The binder covers a mostly helical surface of an ArsR-type helix-turn-helix domain. One part lies near the target's N-terminus, where methionine and leucine side chains sit among charged groups. The other lies on a later helix, around a histidine, a lysine and an isoleucine.

Target sequence: MNAMDVALICKALGDANRLEIVQMLSDGEKCGCKLLERFEITQPTLSHHMKILVGCGLVNDRKEGKWHHYSLNCETLMNYKHFIESLTCLGCGDGDCCK

Starting binder, a minibinder of 79 residues: SAAEVYRLRREFFAAARRFHSVRDRYRNGQGATRDDVLRHYINLIDALDDLLAAIEAAGPEFAPVHEEALRAFNDLMDQ

Co-folded model of the target and the binder:
């Protein structure tokens, strides 16, 4: 996972609605209808948020007819976390400045 | 303000055209890299977010611009 991939993920997470969507998906796959009910937004508004989350690789979109089922991509999330955890400053190798 | 909405609308559609162009060149093997496409995609998302925020602040008379922008973005992603 390179810095450009991470920059896109950071961009996707830089919206409160998209952060909350990711949180909702953390306990399992959910249909788009469930997301629409929770956020009280229009279908085009939800669609653009989901296209951003899918486009950066954090979310999988499983189509079943006209229905969309969204789930977190665990590999992408773990790789993103690993990249962020690798960001340190001098002296953080033993955990002293990473309080 | 109305002026800020229309300025950001111009910027959004310009970013959409640039993204379309770079993605097309990448797909055709014509000198664009995957990182070029990602950079333009990030810029497009920025421009959309700025426009949508300005529309929300400006009020409901700009709903057509809101709908236009979402339709354009969603259509572009479906290509």
């Amino acid at each position: 996972m390179n810095a450009m991939d991470v920059a896109l993920i950071c961009k996707a997470l830089g919206d409160a609605n998209r952060l909350e969507i990711v949180q909702m998906l953390s306990d399992g796959e959910k249909c788009g209808c469930k997301l629409l009910e929770r956020f009280e937004i229009t279908q085009p508004t939800l669609s653009h948020h989901m296209k951003i989350l899918v486009g950066c690789g954090l979310v999988n979109d499983r189509k079943e007819g006209k229905w969309h089922h969204y789930s977190l991509n665990c590999e992408t999330l773990m790789n993103y976390k690993h990249f962020i955890e690798s960001l340190t400053c001098l002296g953080c190798g033993d955990g002293d400045c990473c309080k | 303000s109305a002026a800020e909405v229309y300025r950001l609308r111009r910027e959004f559609f310009a970013a959409a055209r640039r993204f379309h162009s770079v993605r097309d060149r990448y797909r055709n093997g014509q000198g664009a890299t995957r990182d070029d496409v990602l950079r333009h995609y990030i810029n497009l998302i920025d421009a959309l977010d700025d426009l949508l925020a300005a529309i929300e602040a400006a009020g409901p008379e700009f709903a057509p611009v809101h709908e236009e922008a979402l339709r354009a973005f969603n259509d572009l992603m479906d290509q």

The binder's second helix runs along the target's Met4, Asp5, Leu8 and Lys11, while its third lies against the target's Pro44, Thr45, His48, Lys51 and Ile52. All swaps are in the binder. Structures and binding effects alike are computed, so they are plausible estimates rather than measurements.

The first variant combines His66→Lys and Arg71→Gln, and what they do, basically, is boost predicted binding. Position 66 only grazes the target's Thr45 with either side chain, and position 71 makes no lasting contact, so the contacts do not explain the gain. Both swaps are carried forward.

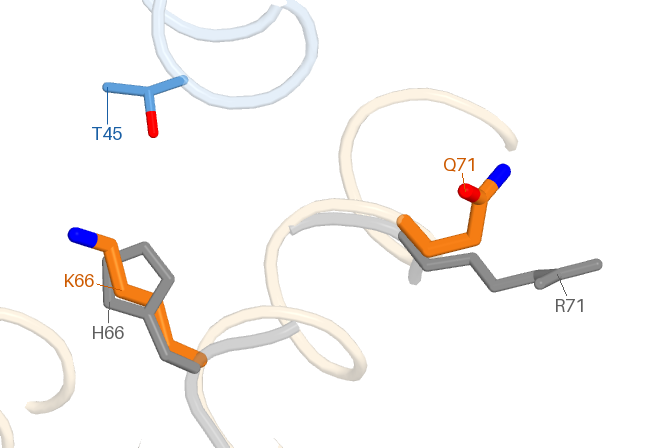
His66→Lys and Arg71→Gln with the target's Thr45, with old side chains in gray, new ones in orange and target residues in blue. These views use one predicted model apiece and draw its polar contacts as dashes; the description keeps to bonds found in a majority of the models.

The outcome of Leu70→Phe is a large predicted loss against the best design so far. Leucine in the third helix fits against the target's Pro44, Thr45 and His48, whereas phenylalanine loses Pro44. A broad, flat ring probably suits this spot less well than a compact branched chain.

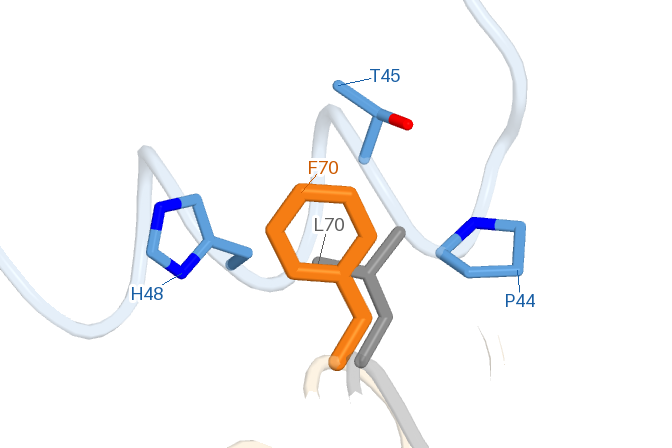
Leu70→Phe with the target's Pro44, Thr45 and His48.

After Arg34→Leu, modelled binding deteriorates sharply. Arginine in the second helix forms a salt bridge with the target's Asp5, which uncharged leucine cannot replace. The binder's Asp35 also loses the target's Met4, suggesting that the bridge holds this end of the helix in place.

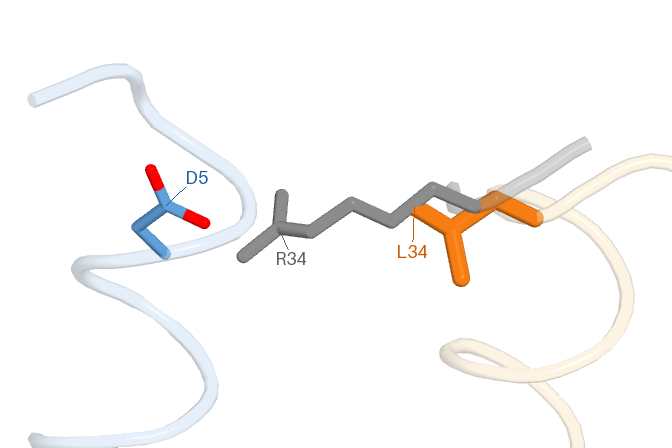
Arg34→Leu with the target's Asp5.

What Arg34→His and Phe73→Gln do together is greatly reduce predicted binding. Histidine, shorter and mostly neutral, hardly reaches the target's Asp5. Phenylalanine in the third helix rests on the target's His48 and Ile52, but glutamine only brushes His48, and the binder's Leu70 loses the target's Thr45. Either swap could be responsible.

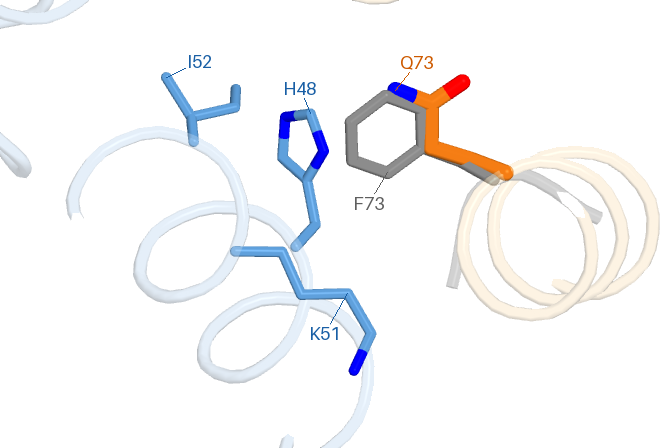
Phe73→Gln with the target's His48, Lys51 and Ile52.

Ile42→Trp with Asn74→Trp results in a large loss of computed binding. The binder's Ile42 sits against the target's Ala7 and Leu8, while its Asn74 hydrogen-bonds to the target's backbone at Pro44 and His48. The variant cannot be placed reliably on the target, so crowding by the bulky rings is only a guess.

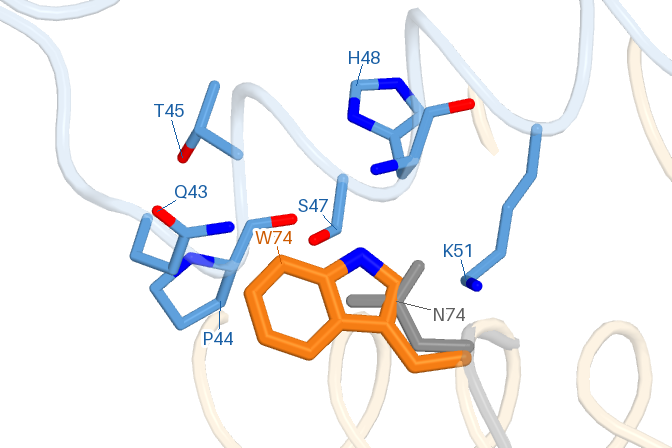
Asn74→Trp, laid onto the earlier design's pose, with the target's Pro44, Ser47, His48 and Lys51.

Predicted binding after Ile42→Phe and Phe73→Val falls steeply. The ring at 42 adds the target's Met4 and Lys11 to its neighbours, and the binder's Leu38 picks up the target's Leu8. Valine at 73, however, loses the target's Ile52 and scarcely meets His48. It may be too small, though neither swap is isolated.

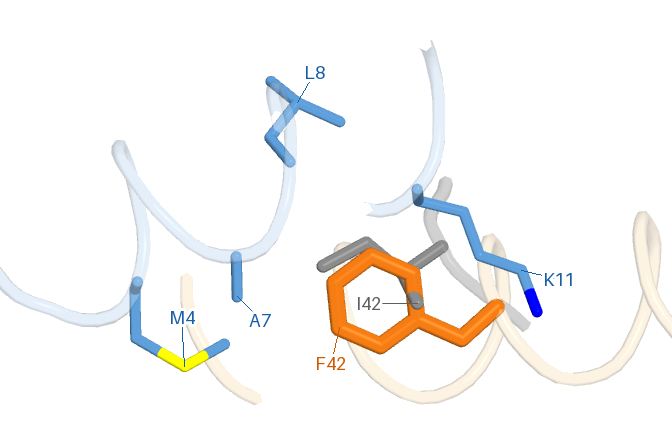
Ile42→Phe with the target's Met4, Ala7, Leu8 and Lys11.

What Tyr41→Ala and Leu48→Arg do is cut modelled binding severely. In the second helix, Tyr41 covers the target's Leu8 and Gly55, and Leu48 leans on the target's His48. No dependable pose emerges afterwards. Removing a large side chain and putting a charge into a nonpolar contact are both plausible causes.

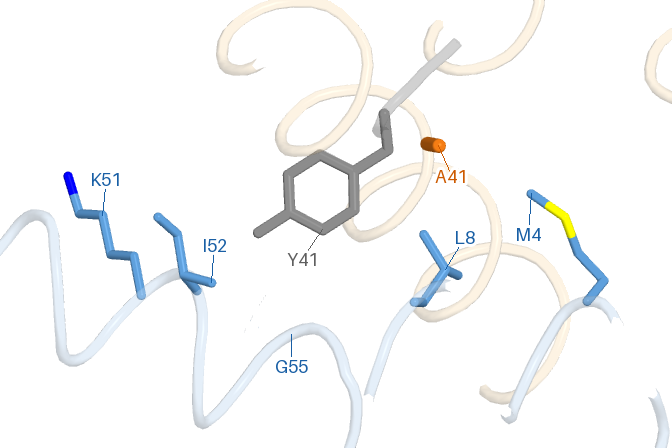
Tyr41→Ala with the target's Met4, Leu8, Lys51, Ile52 and Gly55.

The outcome of Arg34→Leu plus Asn74→Glu is a large predicted loss, with the binder's placement left uncertain. Arg34→Leu is already costly alone, so this says little about position 74. In general, though, a charged glutamate cannot donate hydrogen bonds to backbone carbonyls as asparagine can.

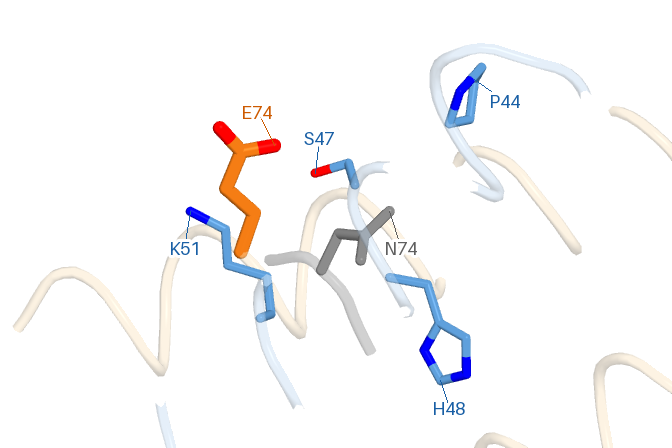
Asn74→Glu with the target's Pro44, Ser47, His48 and Lys51.

With Leu38→Lys and Asp46→Ser, both in the second helix, computed binding improves. Lysine keeps leucine's contact with the target's Met4, adds Leu8 and forms a salt bridge with Asp5, suiting a patch that is both greasy and acidic. Serine hydrogen-bonds to the target's Lys11, whose salt bridge passes from the binder's Asp46 to its Asp49. The binder's Asp35 gains a hydrogen bond to the target's Asn2 but also nears the like-charged Asp5. The credit cannot be divided, and both swaps join the best design so far.

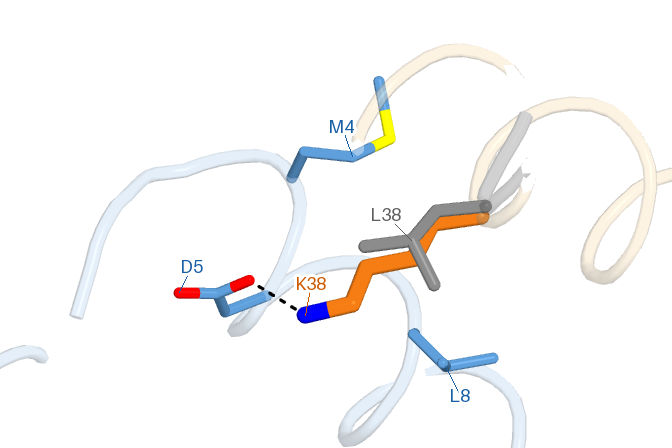
Leu38→Lys with the target's Met4, Asp5 and Leu8.

What Asp49→Glu and Asn74→Phe do, basically, is reduce predicted binding. The longer glutamate keeps a salt bridge with the target's Arg18 and hydrogen-bonds to His48, but gives up the bridge to Lys11. Phenylalanine lies against the target's Pro44, Ser47, His48 and Lys51 without asparagine's backbone hydrogen bonds. The binder's Leu48 and Leu70 also lose some packing.

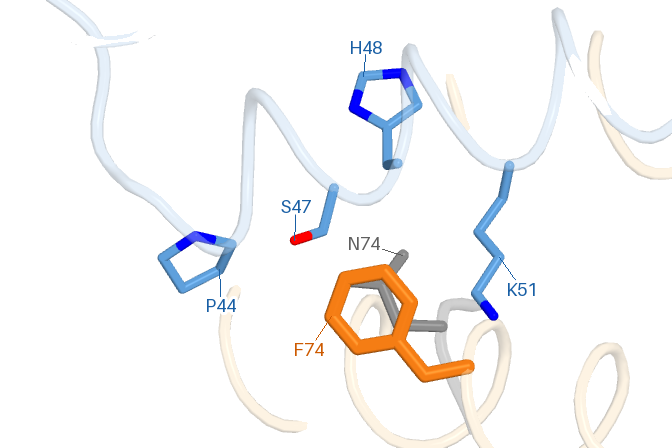
Asn74→Phe with the target's Pro44, Ser47, His48 and Lys51.

Asp35→Arg with Asn74→Lys brings a large loss of modelled binding. The swaps remove an aspartate that meets the target's Asn2 and Met4, and the asparagine that grips its backbone. Lysine at 74 might be repelled by the target's Lys51, but without a trustworthy pose this remains speculation.

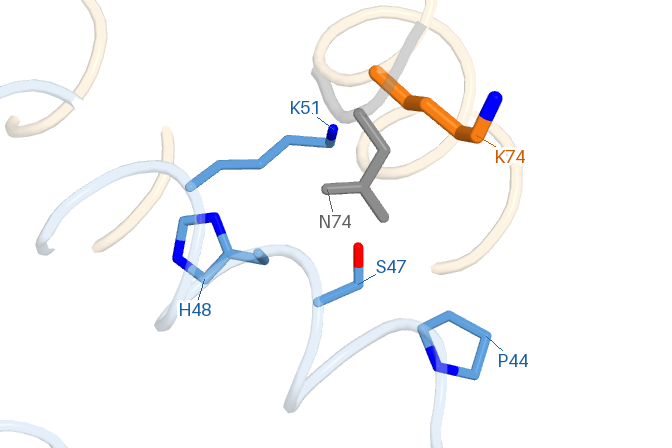
Asn74→Lys with the target's Pro44, Ser47, His48 and Lys51.

After Asn74→Phe alone, predicted binding deteriorates markedly. The ring again finds neighbours but cannot form the backbone hydrogen bonds, and the binder's Tyr41 lets go of the target's Lys51 and Gly55. New contacts from the binder's Leu52 and Lys66 do not compensate. Asparagine's amide probably sets the position of the third helix. The milder loss alongside Asp49→Glu hints that the glutamate offsets some of the cost.

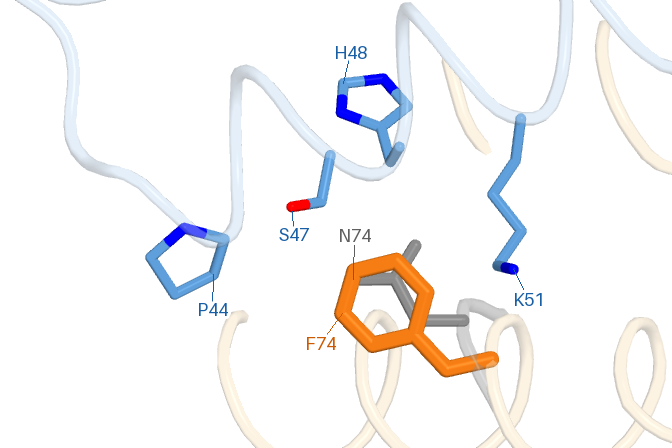
Asn74→Phe, made alone, with the target's Pro44, Ser47, His48 and Lys51.

What Asp49→Asn does is weaken computed binding drastically. Aspartate bridges to the target's Lys11 and Arg18, despite lying near its Asp15, whereas asparagine merely grazes Arg18. Further along the helix, the binder's Asp35 loses the target's Asn2 and Met4. Since the side chain's shape hardly changes, the missing charge is the likely cause.

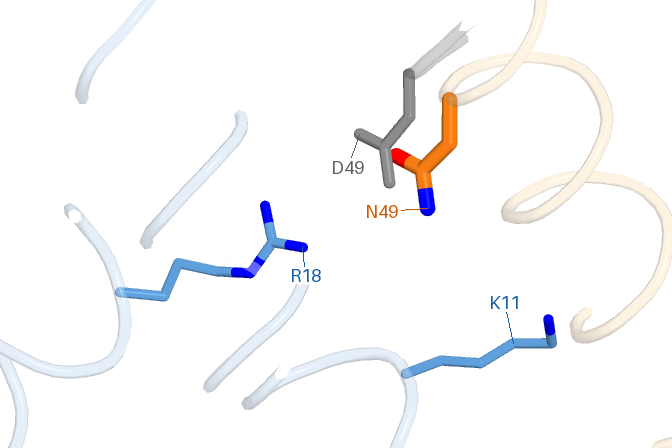
Asp49→Asn with the target's Lys11 and Arg18.

The outcome of Phe73→Ser is a large predicted loss of binding. Serine leaves the target's Ile52 and only skims His48, and the binder's Tyr41 loses its hold on the target's Lys51 and Gly55. This single swap supports what the glutamine and valine variants suggest, that the site needs a large nonpolar side chain.

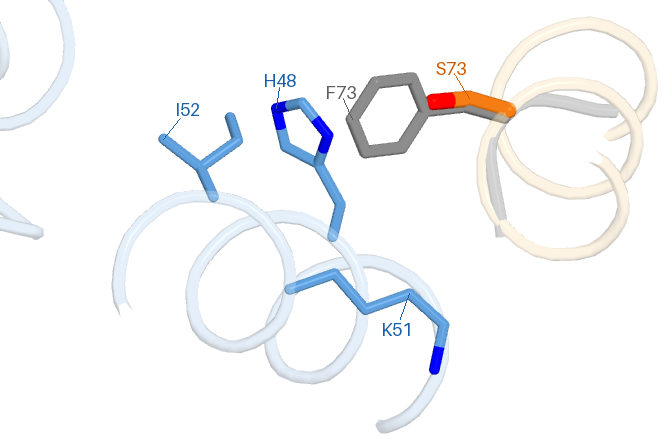
Phe73→Ser with the target's His48, Lys51 and Ile52.

Modelled binding after Lys38→Ile and Ile45→Met drops heavily. Isoleucine at 38 still meets the target's Met4 and Leu8 but has no charge for Asp5, and the binder's Asp35 and Arg39 lose contacts nearby. Methionine at 45 keeps the same partners, the target's Lys11 and Ile52. The lost bridge is the visible suspect, but a poorer fit at 45 cannot be excluded.

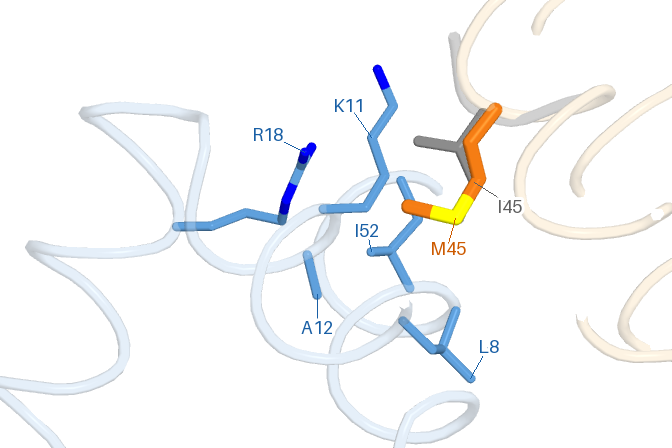
Ile45→Met with the target's Leu8, Lys11, Ala12, Arg18 and Ile52.

What Tyr41→Met does, basically, is boost predicted binding. Methionine keeps the contact with the target's Leu8, but gives up Gly55 and the hydrogen bond to the backbone of Lys51. The binder's Asp49 loses both its bridge to the target's Arg18 and its unfavourable closeness to Asp15. These changes do not clearly explain the gain, although a flexible chain may settle more easily against Leu8. Met41 is carried forward.

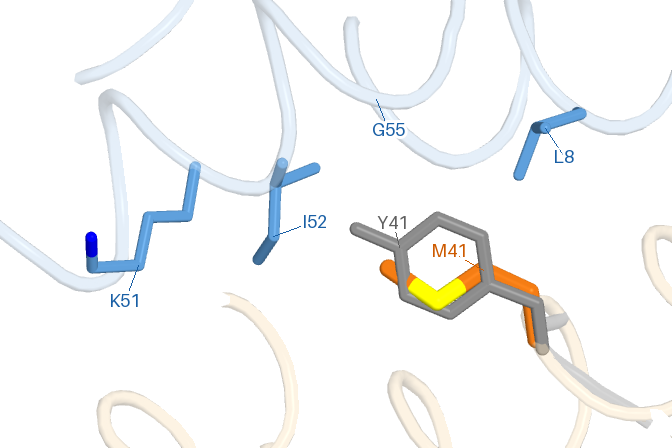
Tyr41→Met with the target's Leu8, Lys51, Ile52 and Gly55.

Asp35→Phe with Phe73→Glu leads to a large computed loss. The ring at 35 keeps the target's Met4 but loses the hydrogen bond to Asn2. Glutamate at 73 hydrogen-bonds to the target's His48 but abandons Ile52, and the binder's Asp49 trades the target's Lys11 for Arg18. Losing Ile52 fits the other results at 73, though both swaps may contribute.

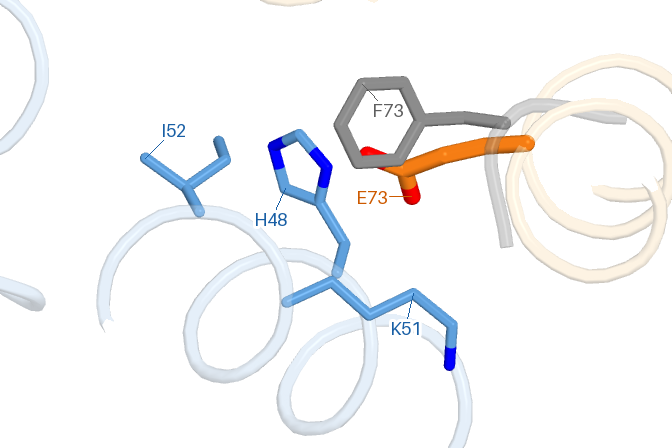
Phe73→Glu with the target's His48, Lys51 and Ile52.

Predicted binding after Lys66→Leu remains comparable. Lysine only brushes the target's Thr45 and leucine makes no lasting contact, so this edge position appears to contribute little directly. The design keeps Lys66.

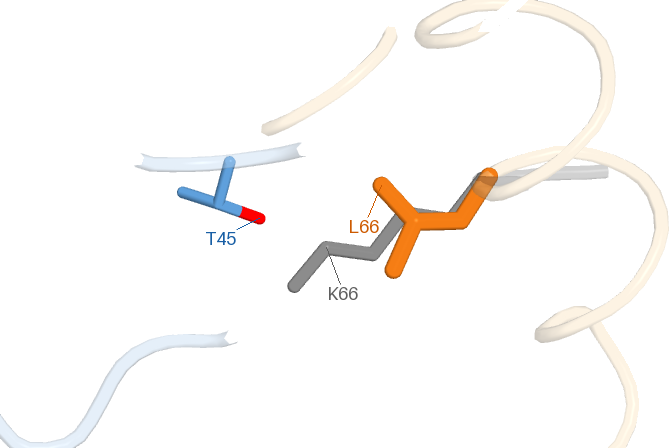
Lys66→Leu with the target's Thr45.

The best design overall carries Leu38→Lys, Tyr41→Met, Asp46→Ser, His66→Lys and Arg71→Gln. It is predicted to bind far better than the starting binder, and its interface is modelled with confidence.

Final sequence: SAAEVYRLRREFFAAARRFHSVRDRYRNGQGATRDDVKRHMINLISALDDLLAAIEAAGPEFAPVKEEALQAFNDLMDQ

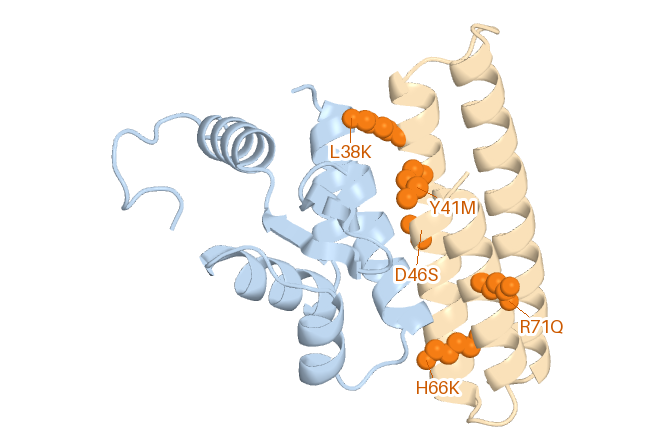
The whole final complex, with the target in pale blue, the binder in pale orange and side chains that differ from the start as orange spheres.

On the binder's second helix, the predictions favor long, positively charged side chains at 34 and 38 facing the target's Asp5, and a negative charge at 49 within reach of its Lys11. Between them, Met41, Ile42 and Ile45 provide medium-sized nonpolar cover for the target's Ala7, Leu8 and Ile52, and a small polar side chain at 46 can meet Lys11. The evidence for 38, 42, 45 and 46 comes only from paired swaps.

On the third helix, they favor leucine at 70 against the target's Pro44 and Thr45, a large nonpolar ring at 73 over its His48 and Ile52, and asparagine at 74 to hydrogen-bond to its backbone. The binder's Met77 and Asp78 meet the target's Lys51 but are untested. The changes to avoid, by these predictions, are removing the charge at 34 or 49, putting phenylalanine at 70 or 74, and making 73 small or polar.